Notes on a designed minibinder for a DUF4926 domain-containing protein

The target is a DUF4926 domain-containing protein from an unclassified Chamaesiphon, and the sequence used here may be only one domain of it. Target sequence: MKNPELFDVIELLIDLPAHSLCAGDRGAICEEYGNSQYEVEFTNSDGESIALVALSIDSFVIVWRSASKTWVPIAEKIQAILSALPEDNLSKVFEFARSVHNERISA

The binder is a minibinder of 76 residues, mostly helical. Starting design: MSRRKLRKIRRLLAQAVNSPEYDKITTFKELAEYIGVDEEDVRETYEIMKALMGGEDPPESEEEAIKDIAKRLRRR

Co-folded model of the target and the binder:
Amino acid sequence: MKNPELFDVIELLIDLPAHSLCAGDRGAICEEYGNSQYEVEFTNSDGESIALVALSIDSFVIVWRSASKTWVPIAEKIQAILSALPEDNLSKVFEFARSVHNERISA
Amino acid sequence: MSRRKLRKIRRLLAQAVNSPEYDKITTFKELAEYIGVDEEDVRETYEIMKALMGGEDPPESEEEAIKDIAKRLRRR
């Protein structure tokens, strides 16, 4: 949705096995390279830098905005993920969303 | 704040939490004076640290925040 800014915190949407990183791992935006490429720093549980990785904006979702110091609402994160998905994947998401909705009503 | 300053402050905090004097530091002002940087930059570094490592309930006081920094950064 909004462009990443310096020090925004992101979560990976993909695995990066070469760096021993998985989807869901968090990093901080350190630099913008242009062409929707960003340098992201990942740290271990001790706060030490373990990787500096150039990533496409399609490979992550912003979870925390540094400028406002606010967490990104779940609906906004979902919308950002959906905006990069091809039609076949969107159809799968729609089917799942309909299923979740149906379970809530019958409960 | 710049990314170079962020990295510098993280390194200084990692060193400070292992100092015997750290247990006497209870405010961000004291911590900033101890490591020789601006208080606002220490506070911002802590907010980024919390977001990276999983945001738990905010600490109830500055003293708890200072202890939380040590909890997150101490290495044995």

The site on the target is largely a strand surface. Greasy and aromatic residues (F7, V9, C30, L52, W64, W71) sit among charged ones (R26, E41, K69), with G27, A28 and T43 between them and a loop edge formed by L6, S45, D46, G47 and S49. The starting binder lays two helices over it. From helix 1, L6 packs on the target's F7, R7 and R10 form salt bridges with E41, and R3 reaches F7, C30, E31 and E39. From helix 4, E47, I48, A51 and L52 cover the patch running from V9 and R26 to W64, K69 and W71. Near the binder's end, R75 pairs with D46. All structures and all effects on binding in these notes are computed, not measured.

The first design carries A51->W. Binder A51 is a small residue in helix 4, packed against the target's V9, W64 and W71, with its backbone hydrogen-bonded to R26. Binding to the target after A51->W is predicted to be greatly reduced, and the working design stays as it was. The model no longer places the binder with confidence, so there are no new contacts to read. Tryptophan is far larger than alanine, and probably does not fit where alanine sits close to the target.

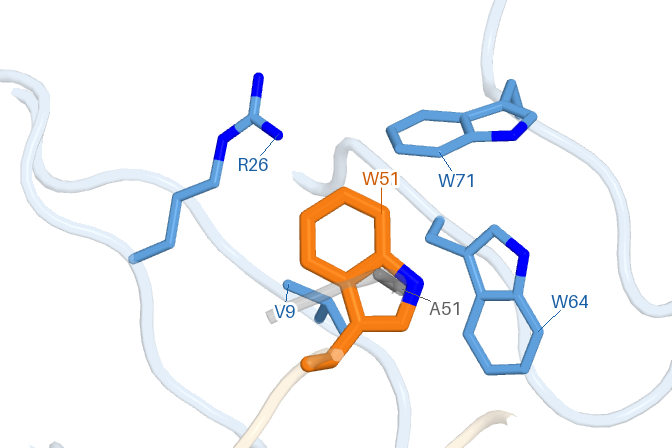
Close-up of A51->W in the binder, with the old side chain gray, the new one orange, and the target's V9, R26, W64 and W71 blue. Dashes in these pictures mark polar contacts in a single prediction; the text counts only contacts that most of the models share.

The next design combines E44->D + A51->M. Binder E44, also in helix 4, only grazes the target's S66, while A51 has the contacts just described. The likely effect of E44->D + A51->M is that binding gets weaker, by a plain margin in the prediction, and neither substitution is kept. Again no reliable placement comes out. Methionine is longer than alanine, so crowding at position 51 is a reasonable suspicion, but this pair alone cannot separate the two changes.

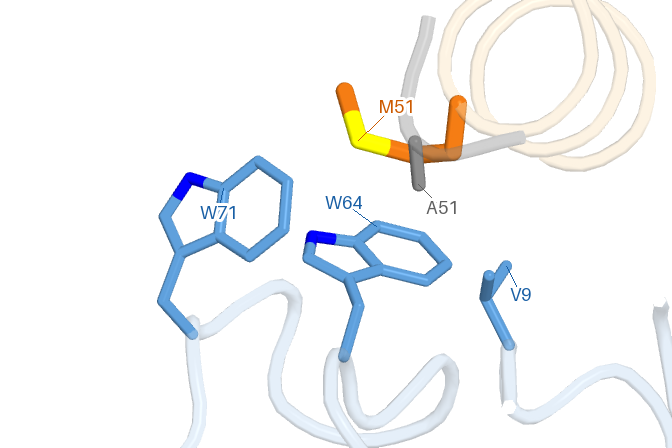
Close-up of A51->M in the binder, with the target's V9, W64 and W71.

The next design is G55->L. Binder G55 lies in the loop after helix 4 and has no steady contact with the target. What the G55->L variant is predicted to do to binding, relative to the working design, is improve it plainly, so L55 is carried forward. The new leucine touches the target's W71 only lightly. Its neighbor E56 now packs on W71, while binder L52 loses its contact with A28. Extra greasy surface near a tryptophan may help, though contacts this modest explain only part of the gain.

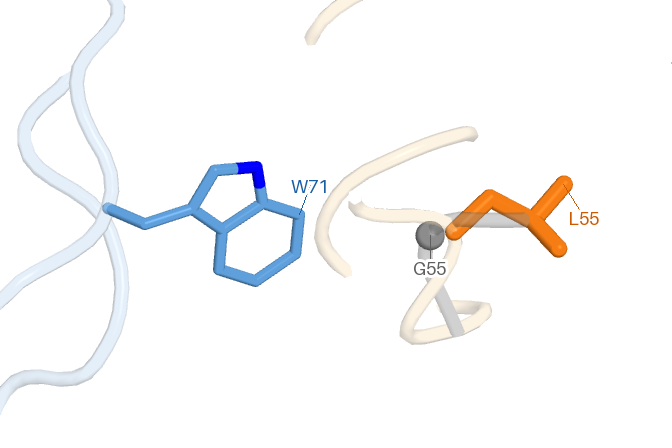
Close-up of G55->L in the binder, with the target's W71.

On that background comes L6->Y + E56->H. Binder L6 in helix 1 packs on the target's F7, and E56 in the loop packs on W71. Binding to the target after L6->Y + E56->H is predicted to be much improved, and both substitutions enter the working design. Y6 keeps the contact with F7 and H56 keeps the one with W71. Elsewhere, the backbone hydrogen bond to the target's R26 passes from binder A51 to L52, and R3 no longer packs on C30. Both changes set an aromatic ring against an aromatic target residue, which may be the source of the gain, but the shares of the two are not resolved.

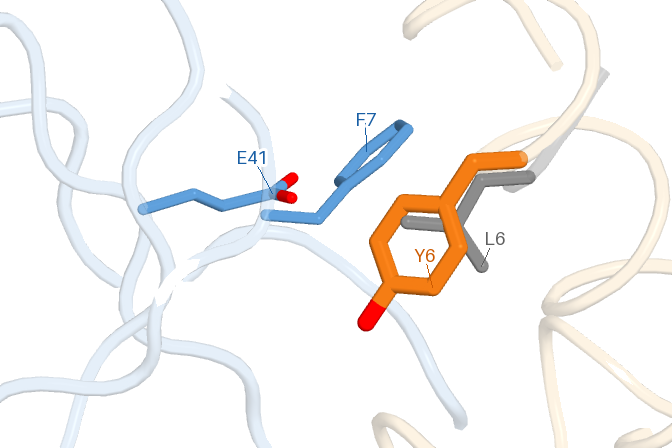
Close-up of L6->Y in the binder, with the target's F7 and E41.

E44->D is now tried by itself. In the working design, binder E44 brushes the target's F7 and little else. The likely effect of E44->D is that binding gets neither stronger nor weaker, as predicted, and the working design keeps E44. D44 does form a salt bridge with the target's K69, and binder M1 now packs on F7. Aspartate has the same charge as glutamate, and the contacts do not show why the added salt bridge brings no visible benefit.

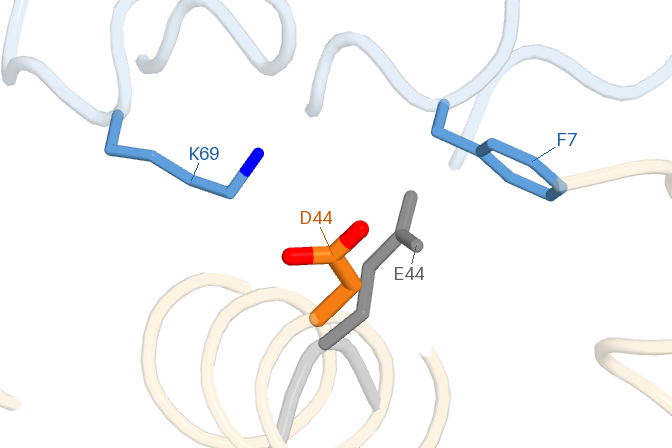
Close-up of E44->D in the binder, with the target's F7 and K69.

The next design joins R3->Y + E44->D. Binder R3, near the start of helix 1, packs on the target's E31 and makes salt bridges with E31 and E39; E44 is as before. What the R3->Y + E44->D variant is predicted to do to binding, relative to the working design, is improve it plainly, and both substitutions are kept. Y3 packs on the target's C30 and E41 and hydrogen-bonds to E41. D44 again pairs with K69, and M1 again packs on F7. Since E44->D alone changes little on this same background, the gain points to R3->Y, or to the two together. A tyrosine can offer both a greasy ring and a polar group, which suits a spot where C30 and E41 lie side by side.

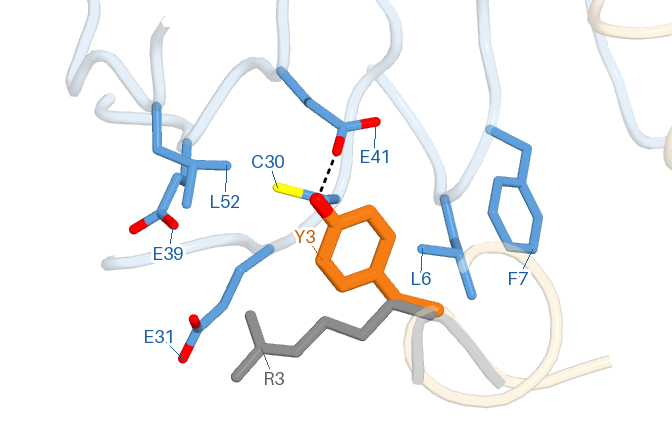
Close-up of R3->Y in the binder, with the target's L6, F7, C30, E31, E39, E41 and L52.

Next is Y6->V + K50->I. Binder Y6 packs on the target's F7, and K50, in helix 4, makes only slight contact with W71. Binding to the target after Y6->V + K50->I is predicted to be reduced, plainly though not drastically, and the working design keeps Y6 and K50. V6 still reaches F7, but I50 has no steady contact and M1 loses its packing on F7; Y3 gains a contact with A28. Valine is smaller than tyrosine and has no ring, so it probably covers F7 less well, though the part played by K50->I is unknown.

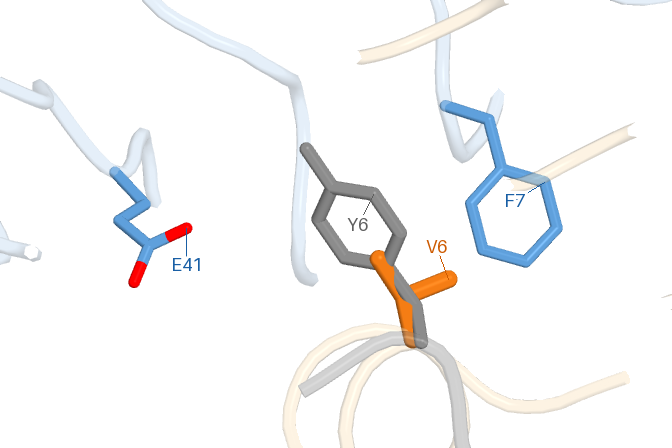
Close-up of Y6->V in the binder, with the target's F7 and E41.

R72->N comes next. Binder R72, in helix 5, lightly touches the target's T43, N44, S45 and D46. The likely effect of R72->N is that binding gets neither stronger nor weaker, according to the prediction, and R72 stays. N72 keeps only a faint contact with S45. The arginine's contacts were light to begin with, so there was probably little to lose.

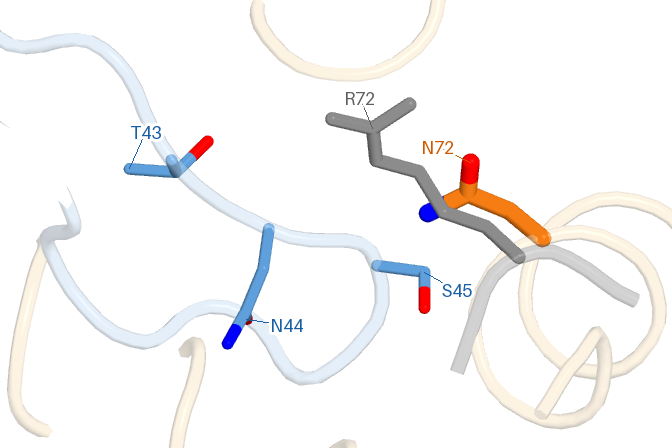
Close-up of R72->N in the binder, with the target's T43, N44 and S45.

The next design pairs I48->D + H56->E. Binder I48, in helix 4, packs on the target's F7 and W64; H56 packs on W71. What the I48->D + H56->E variant is predicted to do to binding, relative to the working design, is reduce it severely, and neither change is kept. On paper the new contacts look rich: D48 forms a salt bridge with K69 and hydrogen bonds with W64 and S66, and E56 forms a salt bridge with R26. In exchange, D44 loses its salt bridge with K69, R10 loses the one with E41, and M1 leaves F7. A charged side chain between two aromatic residues is likely a poor trade for a greasy one, whatever polar contacts it finds.

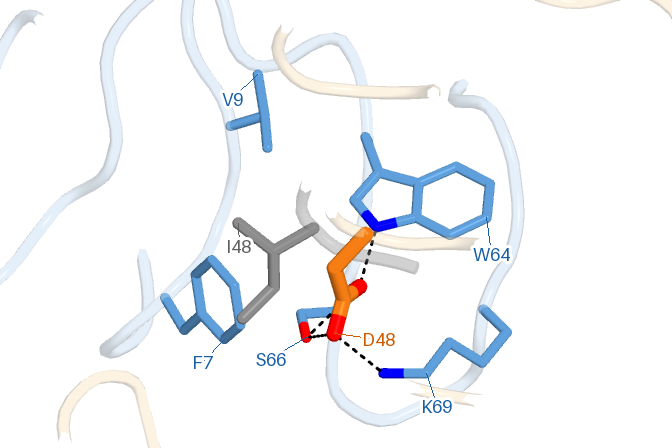
Close-up of I48->D in the binder, with the target's F7, V9, W64, S66 and K69.

Y3->F + H56->E follows. Binder Y3 packs on the target's C30 and E41 and hydrogen-bonds to E41; H56 packs on W71. Binding to the target after Y3->F + H56->E is predicted to be essentially unchanged, and the working design keeps Y3 and H56. F3 gives up the hydrogen bond but packs on F7, A28, C30 and E41, and E56 still packs on W71. The backbone hydrogen bond to R26 moves from binder L52 back to A51. The aromatic ring may matter more at position 3 than the hydroxyl, unless the two substitutions offset each other.

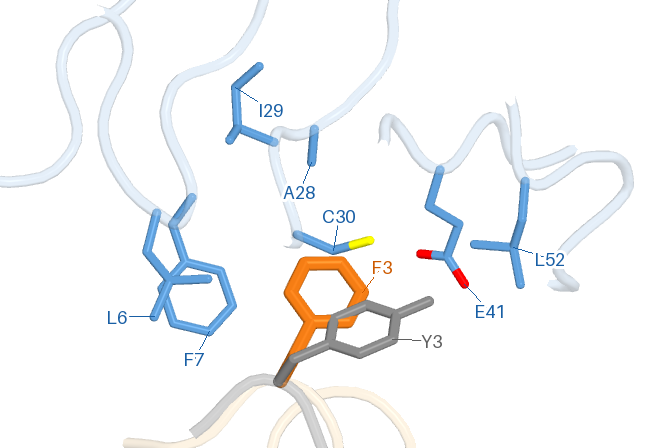
Close-up of Y3->F in the binder, with the target's L6, F7, A28, I29, C30, E41 and L52.

The next design has E47->K + L52->P, both in helix 4. Binder E47 packs on the target's W64 and K69. L52 packs on V9, R26 and G27, and its backbone hydrogen-bonds to R26. The likely effect of E47->K + L52->P is that binding gets much weaker, in the model's estimate, and both are dropped. No trustworthy placement remains. Proline tends to disrupt helices, and a lysine at 47 brings positive charge near the target's K69; either could contribute, and the pair does not say which dominates.

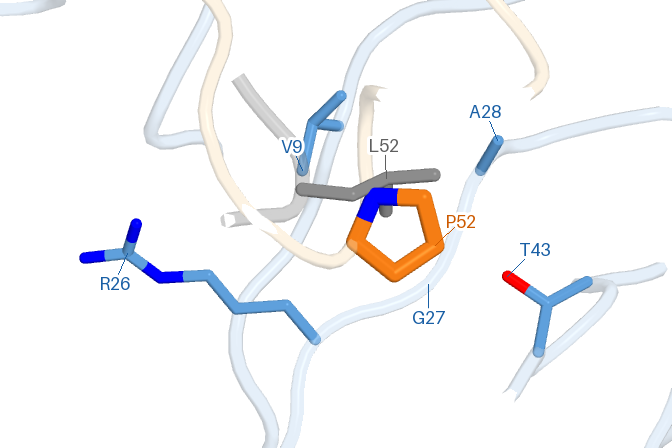
Close-up of L52->P in the binder, with the target's V9, R26, G27, A28 and T43.

E47->A + R72->M is next. Binder E47 packs on the target's W64 and K69, and R72 lies lightly along T43 to D46. What the E47->A + R72->M variant is predicted to do to binding, relative to the working design, is improve it plainly, and both substitutions are carried forward. A47 keeps the contacts with W64 and K69, M72 lightly touches S45 and D46, and L52 regains A28. A small uncharged residue may sit more comfortably against W64 than glutamate does. R72->N made little difference earlier, but methionine is a different side chain, so the credit stays shared.

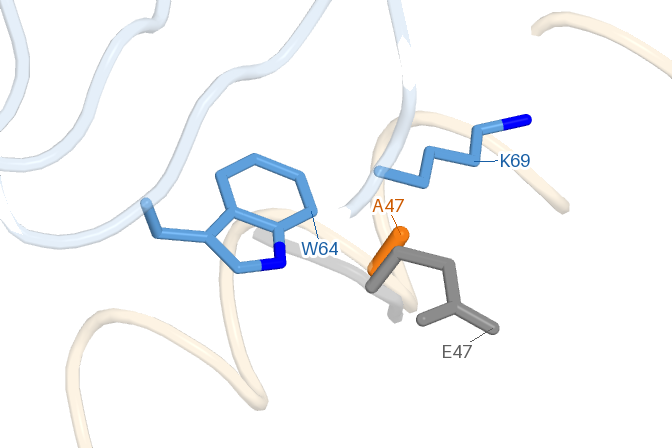
Close-up of E47->A in the binder, with the target's W64 and K69.

L52->I is tried alone. Binder L52 now packs on the target's V9, R26, G27 and A28, with its backbone hydrogen bond to R26. Binding to the target after L52->I is predicted to be about unchanged, and L52 stays. I52 packs only on V9 but keeps the backbone hydrogen bond. Isoleucine is as greasy as leucine and similar in size, which may be why the lost contacts cost so little.

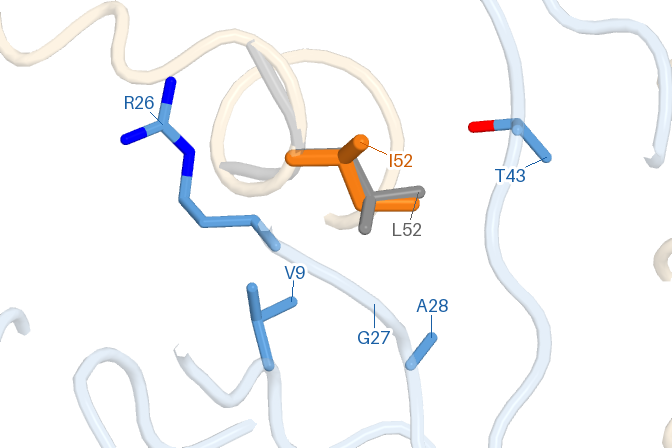
Close-up of L52->I in the binder, with the target's V9, R26, G27, A28 and T43.

Q15->E + L52->I follows. Binder Q15, in helix 1, has no steady contact with the target; L52 is as above. The likely effect of Q15->E + L52->I is that binding gets neither stronger nor weaker, as far as the prediction shows, and the working design is unchanged. E15 also stays clear of the target, and I52 again keeps V9 and the backbone hydrogen bond to R26. A charge added away from the interface probably has little to act on.

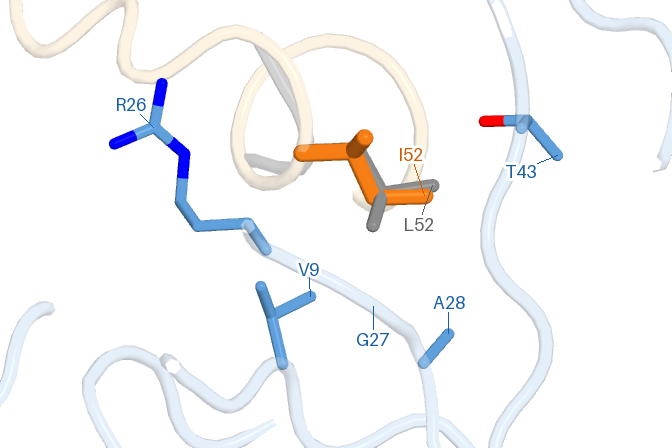
Close-up of L52->I, made alongside Q15->E in the binder, with the target's V9, R26, G27, A28 and T43.

Next is S2->W. Binder S2, in the loop before helix 1, lightly touches the target's F7. What the S2->W variant is predicted to do to binding, relative to the working design, is reduce it severely, so S2 stays. W2 does pack on F7, but M1 loses its place there. The bulky ring may crowd this end of the binder, although the contacts alone do not account for so large a drop.

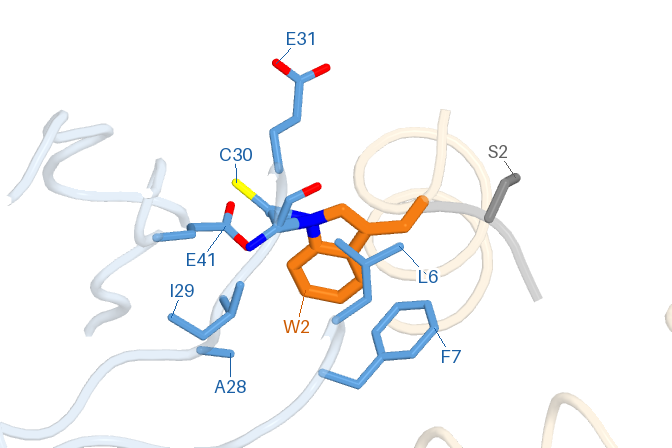
Close-up of S2->W in the binder, with the target's L6, F7, A28, I29, C30, E31 and E41.

A14->I + L52->I comes next. Binder A14, in helix 1, has no steady contact with the target, and L52 has its usual ones. Binding to the target after A14->I + L52->I is predicted to be about the same, and neither substitution is adopted. I14 just reaches D46, and I52 behaves as before. A faint touch between a greasy side chain and a charged residue is unlikely to add much.

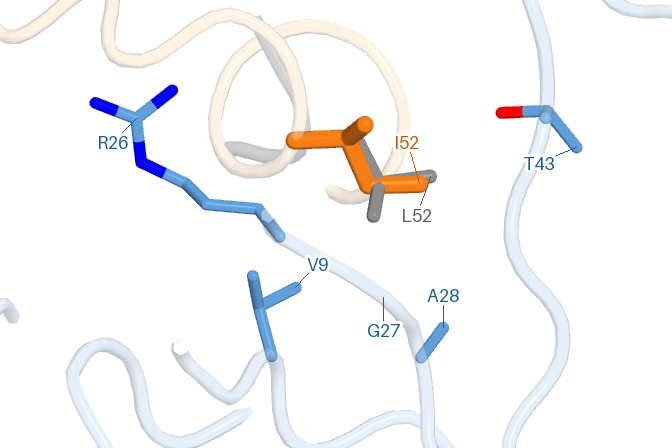
Close-up of L52->I, made alongside A14->I in the binder, with the target's V9, R26, G27, A28 and T43.

The next design is L13->I + A14->I, neighbors in helix 1, neither with a steady contact to the target. The likely effect of L13->I + A14->I is that binding gets neither stronger nor weaker, again only a prediction, and L13 and A14 stay. I14 now packs on the target's G47, while I13 touches nothing. Glycine has no side chain to pack against, so the new contact is probably a small one.

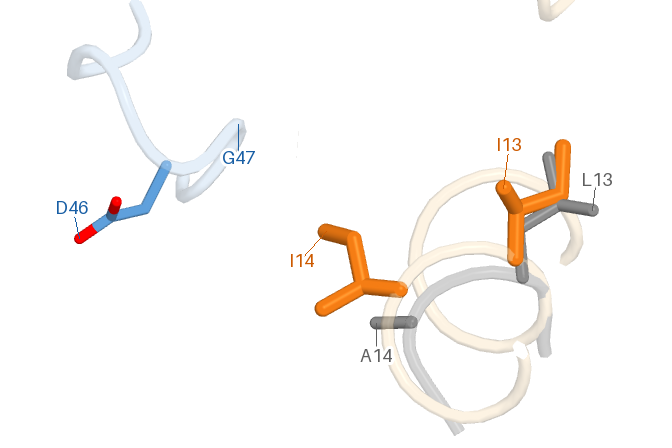
Close-up of A14->I and L13->I in the binder, with the target's D46 and G47.

That closes the series. The best design overall is the one reached with E47->A + R72->M, which also carries R3->Y, L6->Y, E44->D, G55->L and E56->H. It is predicted to bind much better than the starting design, and its modelled interface is confident. Final design: MSYRKYRKIRRLLAQAVNSPEYDKITTFKELAEYIGVDEEDVRDTYAIMKALMGLHDPPESEEEAIKDIAKMLRRR

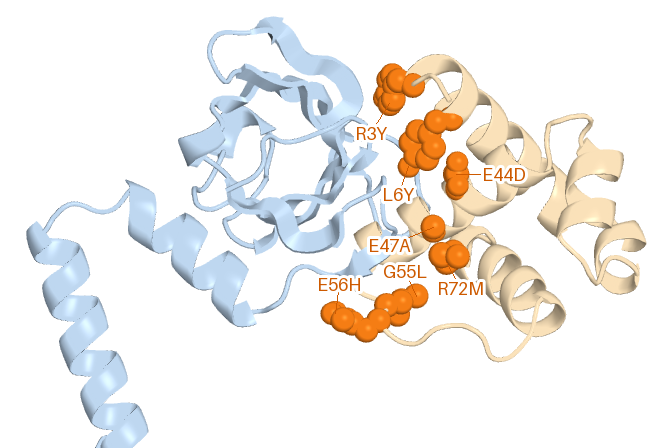
The whole final complex, with the target pale blue, the binder pale orange, and the side chains that differ from the start shown as orange spheres.

What the predictions favor for this target is a greasy, partly aromatic face with a few well-placed charges. On helix 1, position 6 favors an aromatic ring over the target's F7, and position 3 favors a tyrosine or perhaps a phenylalanine near C30 and E41, where R10 also supplies a salt bridge. On helix 4, position 48 should stay greasy between F7 and W64, and position 51 should stay small, since both larger residues tried there go with losses, one of them in a pair. Position 52 accepts leucine or isoleucine beside V9, but proline there is a poor bet. Position 47 seems to prefer a small, uncharged residue against W64 and K69, though its gain came with a change at 72. Aspartate at 44 can pair with K69 but adds little by itself. In the loop, leucine at 55 helps, and position 56 packs on W71 as either histidine or glutamate, with no clear preference. The things to avoid are bulk at 51 or at 2, and a charge at 48, where new polar contacts do not rescue the design. A longer list of contacts is not in itself a sign of tighter predicted binding.